Scientist: A phenylalanine stands out on one strand of this site. It belongs to our target, a thioesterase superfamily protein from Bacteroidota, or possibly one domain of it: MTPYFAETRIRWSDLDANRHLANASYMNFTSYARMDYLRHLGIHMRDLMKWNLGPAVLREEFSFFKEGYDNEDIIITVEVTGMSKQGEMFEFTHNLYKKKDGTHMAYSRVLGVWFSMDQRKITPPPTEMLEKFQKVVAQDAKVLSLADLKNLPVKPQNINIEDWL

The starting minibinder is: DEEEDVEELLELEMELIAIVFKMVASGGKSFSPEDRKRIEEILSKMRKLAKNNGDFYYSIREDDGDDGSISLFVAVKIGNHMYGLQIVLFS

Modelled complex:
């Protein structure tokens, strides 16, 4: 099955000084794709505002493969690859391709939370929204928890050498 | 050394997130002078972790106007990987 994707075009203002798609522009493109996907699911900006619900992308990691250039059409895939048990946390993955020939430009992994502006805390989204996400979550999606935000790939741990002797 | 730089970046990112959520949780629409100073220190450290000028970007918008929105965008490239965050909250 072809994943959902959004389309856009690289513009001059998206480039860095070397005339390549700027690193920060990739985050704007994936953010656009996520909002496009929400609209496709029937979730609009006005719904988020009505629910006092804000998404916060707490970590987005990119791996870059090929440069993007001015005036190229690209596609940006969107997949829901993780969700917490109550839905307050989400993981999306994105792949960016050149539309002309399918060249793989980048991969992105996004970890985020829903935040309630009126309760001022991380919160599950409304049942209506959660049900739409559950229908599209990937077959092998991860079950997330807040501990995943605190995990570093490697963190130092000292030992108490006296416990060993 | 990239692993150490990434670890520092992620700790700075977590602190930045904590400052933003603290302000929002207290009902604020702008950062205190102390928090602004700390944010500037965090961003300065993040800039130093980036190898090239194009490897660090940030944008902060505090909107105490009609909609009361806040946005924070940070992107830092270390090696062939980029790490970032994007917090956009509406009231």
């Amino acid at each position: 099955m072809t994943p959902y994707f959004a389309e856009t075009r690289i513009r001059w203002s998206d480039l860095d000084a070397n005339r390549h798609l700027a690193n920060a522009s990739y985050m704007n493109f994936t953010s656009y794709a996520r909002m496009d996907y929400l609209r496709h699911l029937g979730i609009h900006m006005r719904d988020l505002m009505k629910w006092n619900l804000g998404p916060a992308v707490l970590r987005e990691e990119f791996s870059f493969f090929k440069e993007g250039y001015d005036n190229e059409d690209i596609i940006i895939t969107v997949e829901v690859t993780g969700m917490s048990k109550q839905g307050e946390m989400f993981e999306f993955t994105h792949n960016l391709y050149k539309k002309k020939d399918g060249t793989h430009m980048a991969y992105s992994r996004v970890l985020g939370v829903w935040f309630s502006m009126d309760q001022r805390k991380i919160t599950p989204p409304p049942t209506e929204m959660l049900e739409k996400f559950q229908k599209v979550v990937a077959q092998d999606a991860k079950v997330l928890s807040l501990a995943d935000l605190k995990n570093l790939p490697v963190k130092p741990q000292n030992i108490n050498i006296e416990d060993w002797l | 050394d990239e692993e150490e730089d990434v670890e520092e970046l992620l700790e700075l990112e977590m602190e930045l997130i904590a400052i933003v959520f603290k302000m929002v949780a207290s009902g604020g629409k702008s950062f205190s002078p102390e928090d602004r100073k700390r944010i500037e220190e965090i961003l300065s450290k993040m800039r130093k972790l980036a190898k090239n000028n194009g490897d660090f970007y940030y944008s902060i918008r505090e909107d105490d106007g009609d909609d009361g929105s806040i946005s924070l965008f940070v992107a830092v490239k270390i090696g062939n990987h980029m790490y970032g965050l994007q917090i956009v909250l509406f009231s």

Colleague: That is the target's F115, which meets the binder's first helix and third strand. All structures and binding effects here are predicted, not measured. Each round makes swaps in the template, meaning the best binder so far, and is judged against it.

Scientist: Suppose Q86S and V88H were present. Would the binder be predicted to do worse?

Colleague: Yes, far worse, with no reliable placement on the target. In the third strand, Q86 pairs its backbone with target V57, while V88 grazes target G54 and P55. Serine could keep that pairing, so perhaps histidine fits badly, but the swaps aren't separated.

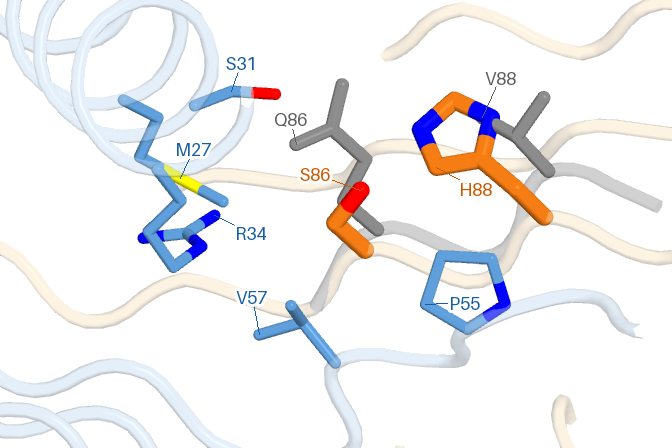
Q86S and V88H overlaid on the template's pose near target P55 and V57, with old side chains gray, new ones orange and target residues blue. Only one of the repeated predictions is pictured each time, with dashes for its possible hydrogen bonds; only those that persist from model to model count as bonds in the text.

Scientist: Weaker or stronger with E3H and H81R?

Colleague: Much weaker in the prediction, and the pose is uncertain. E3, in the first helix, has no stable target contact. H81, in the third strand, rests against target S63 and hydrogen-bonds to it, which a longer arginine might not manage.

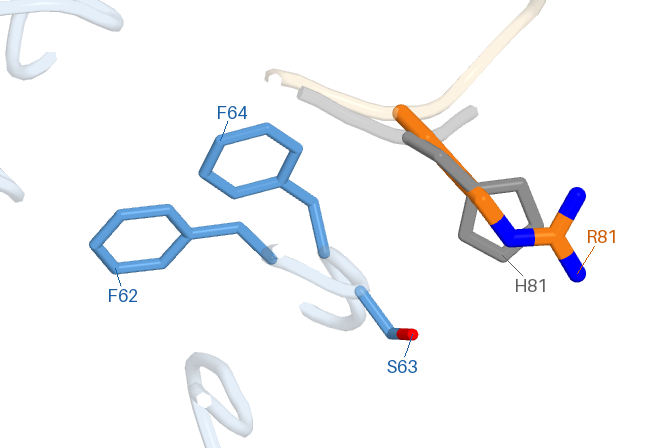
H81R overlaid near target F62, S63 and F64.

Scientist: After E13R and L89I, does predicted binding go down?

Colleague: Yes, sharply, leaving no dependable pose. Helix residue E13 forms a salt bridge with target R59, and arginine would put like charges together. Strand residue L89 lies against target F115 and M117, where isoleucine branches differently. Either could matter.

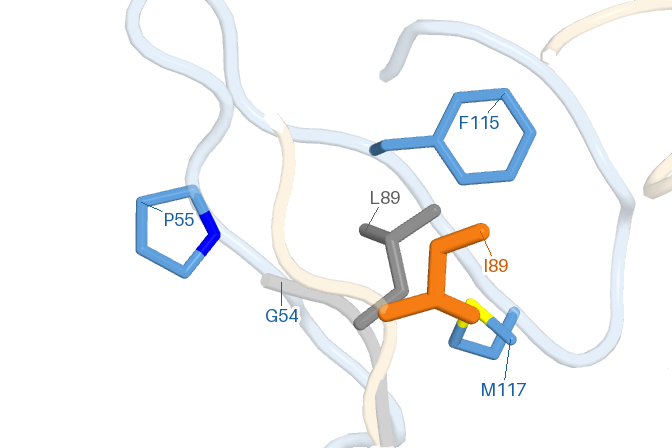
L89I overlaid near target F115 and M117.

Scientist: Could E7W and G27W give a tighter hold?

Colleague: No, the modelled hold is far looser, with no clear placement. E7, in the first helix, only brushes target K155, and loop residue G27 brushes target R120. These margins may have no pocket for a tryptophan.

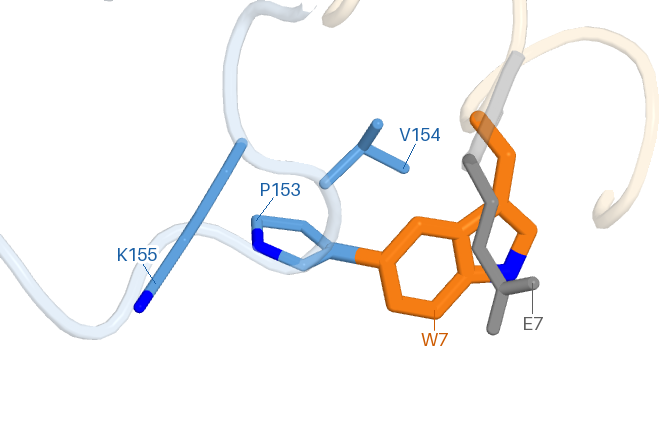
E7W near target P153, V154 and K155.

Scientist: Suppose we had K77N. Would that make a poorer binder?

Colleague: No, it is predicted to be about as good. In the second strand, K77 leans on target F64. Asparagine instead touches target N23 and hydrogen-bonds to it, apparently an even trade. The template keeps lysine.

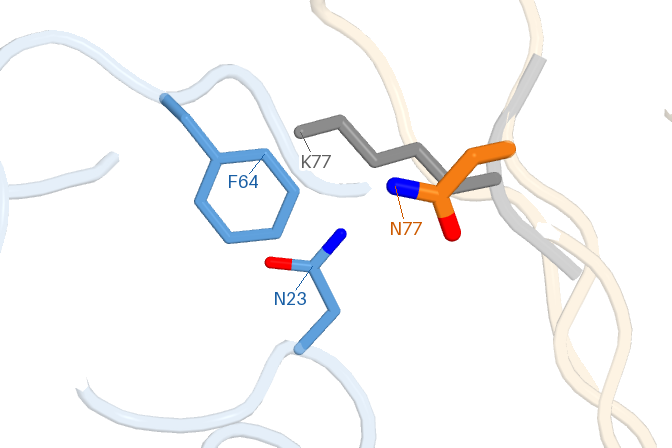
K77N near target N23 and F64.

Scientist: Is it weaker or stronger with V24L and A75D?

Colleague: Far weaker, as computed, without a trustworthy pose. Helix residue V24 sits against target F115, and its backbone hydrogen-bonds to target R120. A75, in the second strand, just reaches target M27. Leucine may crowd the first spot, or aspartate may bury a charge at the second.

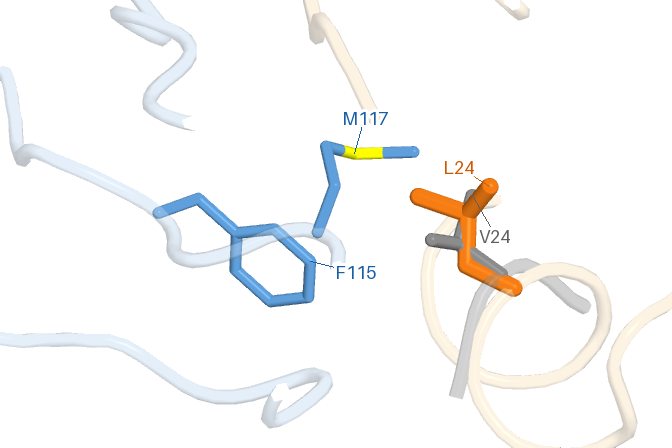
V24L overlaid near target F115 and M117.

Scientist: Does binding fall with F21V and F90M?

Colleague: Yes, the prediction falls steeply and settles on no convincing pose. Helix residue F21 meets target F115, while strand residue F90 skims target M117. Removing the ring at 21 looks costly, though this pair can't establish that.

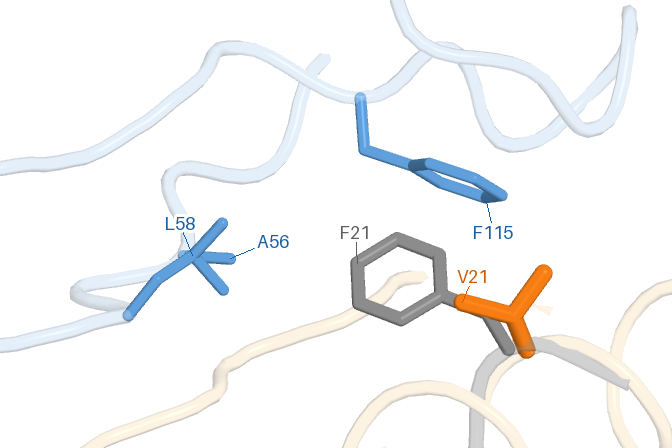
F21V overlaid near target A56, L58 and F115.

Scientist: Could L85I tighten the grip?

Colleague: Yes, a tighter grip is predicted, and I85 enters the template. Leucine in this third-strand position presses on target L58, whereas isoleucine only lightly touches target M27, V57 and L58. Those contacts don't explain the gain. Isoleucine's branching favors strands, so it may steady the pairing.

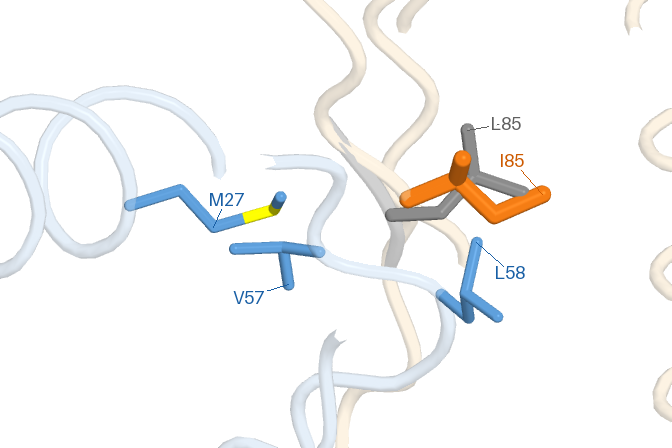
L85I near target M27, V57 and L58.

Scientist: Suppose E13L and S91V were added. Would the binder be poorer?

Colleague: Yes, much poorer by prediction, with its position unresolved. In this template E13 only grazes target L58 and R59, and the terminal S91 lies against target M117. Both swaps tried at 13 remove a negative charge near R59, which may matter, but each comes with another change.

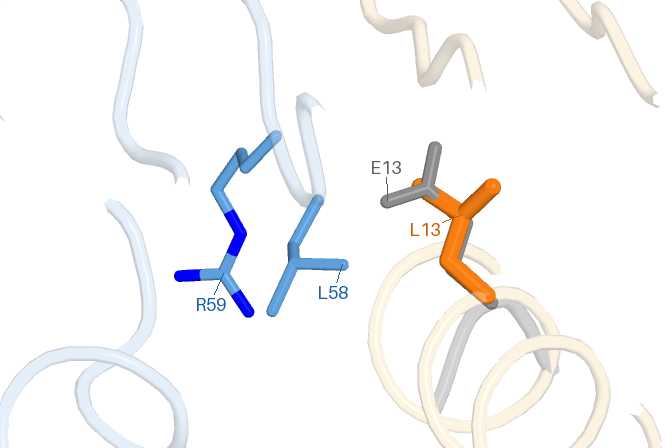
E13L overlaid near target L58 and R59.

Scientist: Weaker or stronger with A18L and K29R?

Colleague: Stronger in the model, so both join the template. Neither helix position 18 nor loop position 29 has a lasting target contact, before or after. Elsewhere, binder D55 loses its hydrogen bond to target N23, while binder L89 and F90 lose contact with target G54 and M45, respectively. The contacts leave the gain unexplained; better packing within the binder is one possibility.

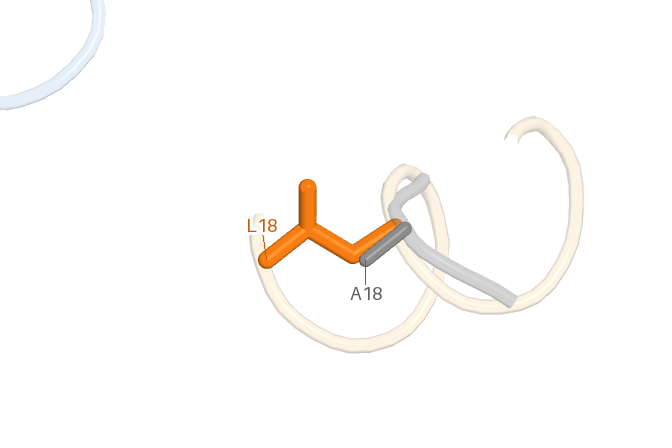
A18L, with no target residue close enough to draw.

Scientist: With E3K and I17M, does binding drop?

Colleague: Yes, it is predicted to drop. Both are in the first helix. Lysine reaches target P156 where E3 had no regular partner, and methionine touches target L58 just as I17 did. Binder D55 and Q86 also gain hydrogen bonds to target N23 and S31, respectively. Methionine's flexibility might cost something, but the added contacts don't account for the decline.

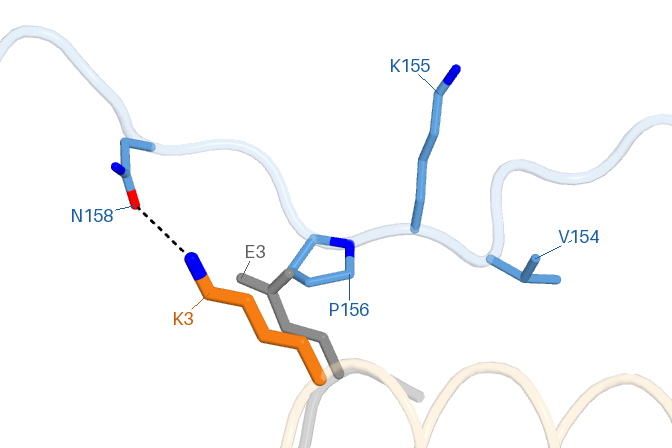
E3K near target K155 and P156.

Scientist: Could E7F make it hold more tightly?

Colleague: No, the predicted hold is far looser, and the placement doubtful. E7 has no persistent target contact here, so no lost interaction explains it. Taken with the tryptophan variant, it suggests this part of the helix prefers a polar side chain to an aromatic ring.

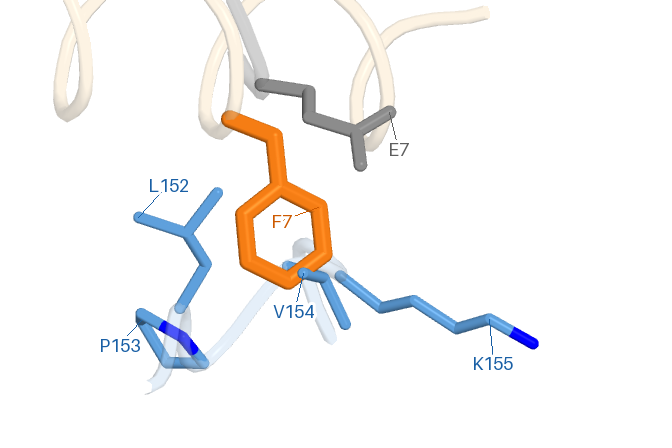
E7F overlaid near target L152, P153, V154 and K155.

Scientist: Suppose it carried M82Y and G84H. Would it bind less well?

Colleague: Yes, far less well in the prediction, with no credible pose. M82 nestles among target N23, M27, F62 and F64, pairing its backbone with F62. G84 pairs with target E60. Both should face the same side of the third strand, where added rings may obstruct the pairing.

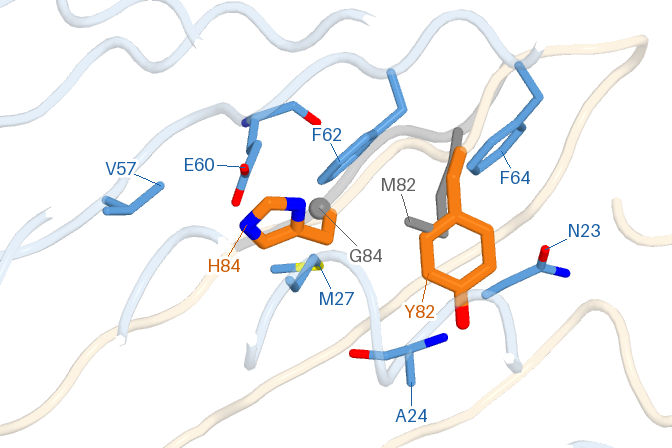
M82Y and G84H overlaid near target M27, E60, F62 and F64.

Scientist: And F21V alone, weaker or stronger?

Colleague: Much weaker, as modelled, and again the pose is uncertain. In this template F21 covers target A56, L58, V113 and F115. Valine is probably too short to fill that hydrophobic patch. Here the swap is isolated, so it could also suffice to explain the earlier result with F90M.

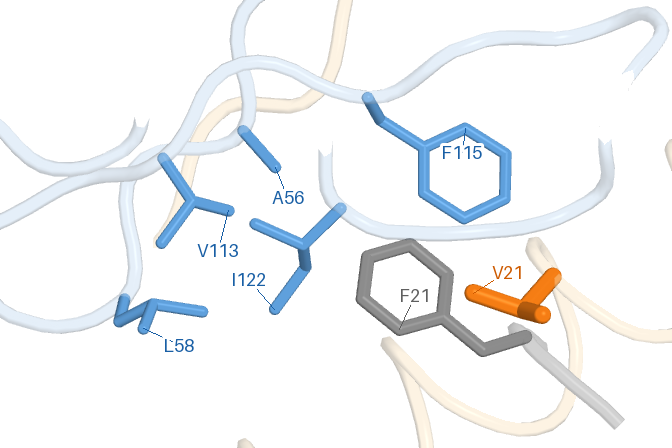
F21V near target A56, L58, V113, F115 and I122.

Scientist: After M82G and Q86D, does binding go down?

Colleague: No, predicted binding goes up, and both enter the template. Glycine gives up methionine's side-chain contacts but keeps the backbone pairing with target F62, and aspartate keeps the pairing with target V57. Binder G54 and H81 lose their hydrogen bonds to target N23 and S63, respectively. Less bulk at 82 might let the strand settle, consistent with the tyrosine variant, but neither swap can take the credit alone.

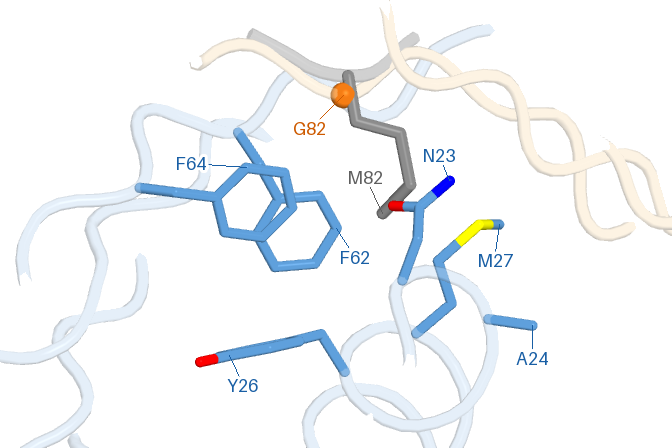
M82G near target N23, M27, F62 and F64.

Scientist: Which design comes out best overall?

Colleague: The one carrying A18L, K29R, M82G, L85I and Q86D. It is predicted to bind far better than the start, with a confidently modelled interface. Its sequence is: DEEEDVEELLELEMELILIVFKMVASGGRSFSPEDRKRIEEILSKMRKLAKNNGDFYYSIREDDGDDGSISLFVAVKIGNHGYGIDIVLFS

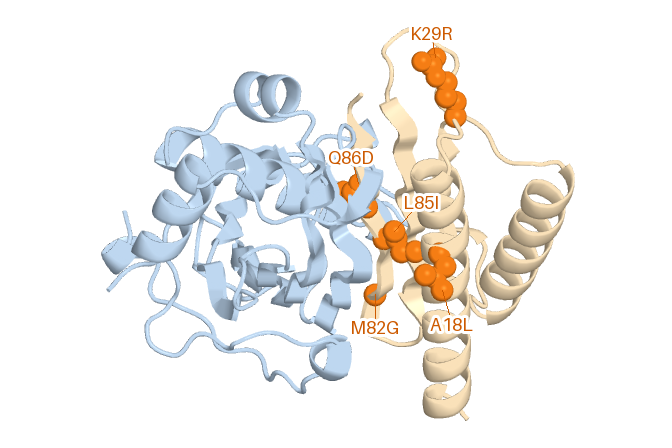
The final complex, with the target pale blue, the binder pale orange and side chains that differ from the start as orange spheres.

Scientist: So what does this target want from a binder?

Colleague: The predictions favor a strand running along the target's exposed sheet edge. Binder N80, G82, G84, D86 and V88 pair their backbones with target F64, F62, E60, V57 and P55, respectively. The best design has glycines at 82 and 84, isoleucine at 85 and aspartate at 86.

They also favor hydrophobic cover beside that strand. The clearest case is a large side chain like binder F21 over target L58, V113, F115 and I122. Binder I17 adds cover on target L58, while V24 and L89 cover target F115 and M117. Binder Y57 and F73 meet the target helix at A24, and position 77 accepts lysine or asparagine.

Avoid shrinking binder F21 or putting an aromatic ring at 7. With less certainty, since the evidence comes from paired swaps, keep E13 acidic, retain H81, and avoid rings at 82 and 84 or a charge at 75. Extra contacts alone are no guarantee of better predicted binding.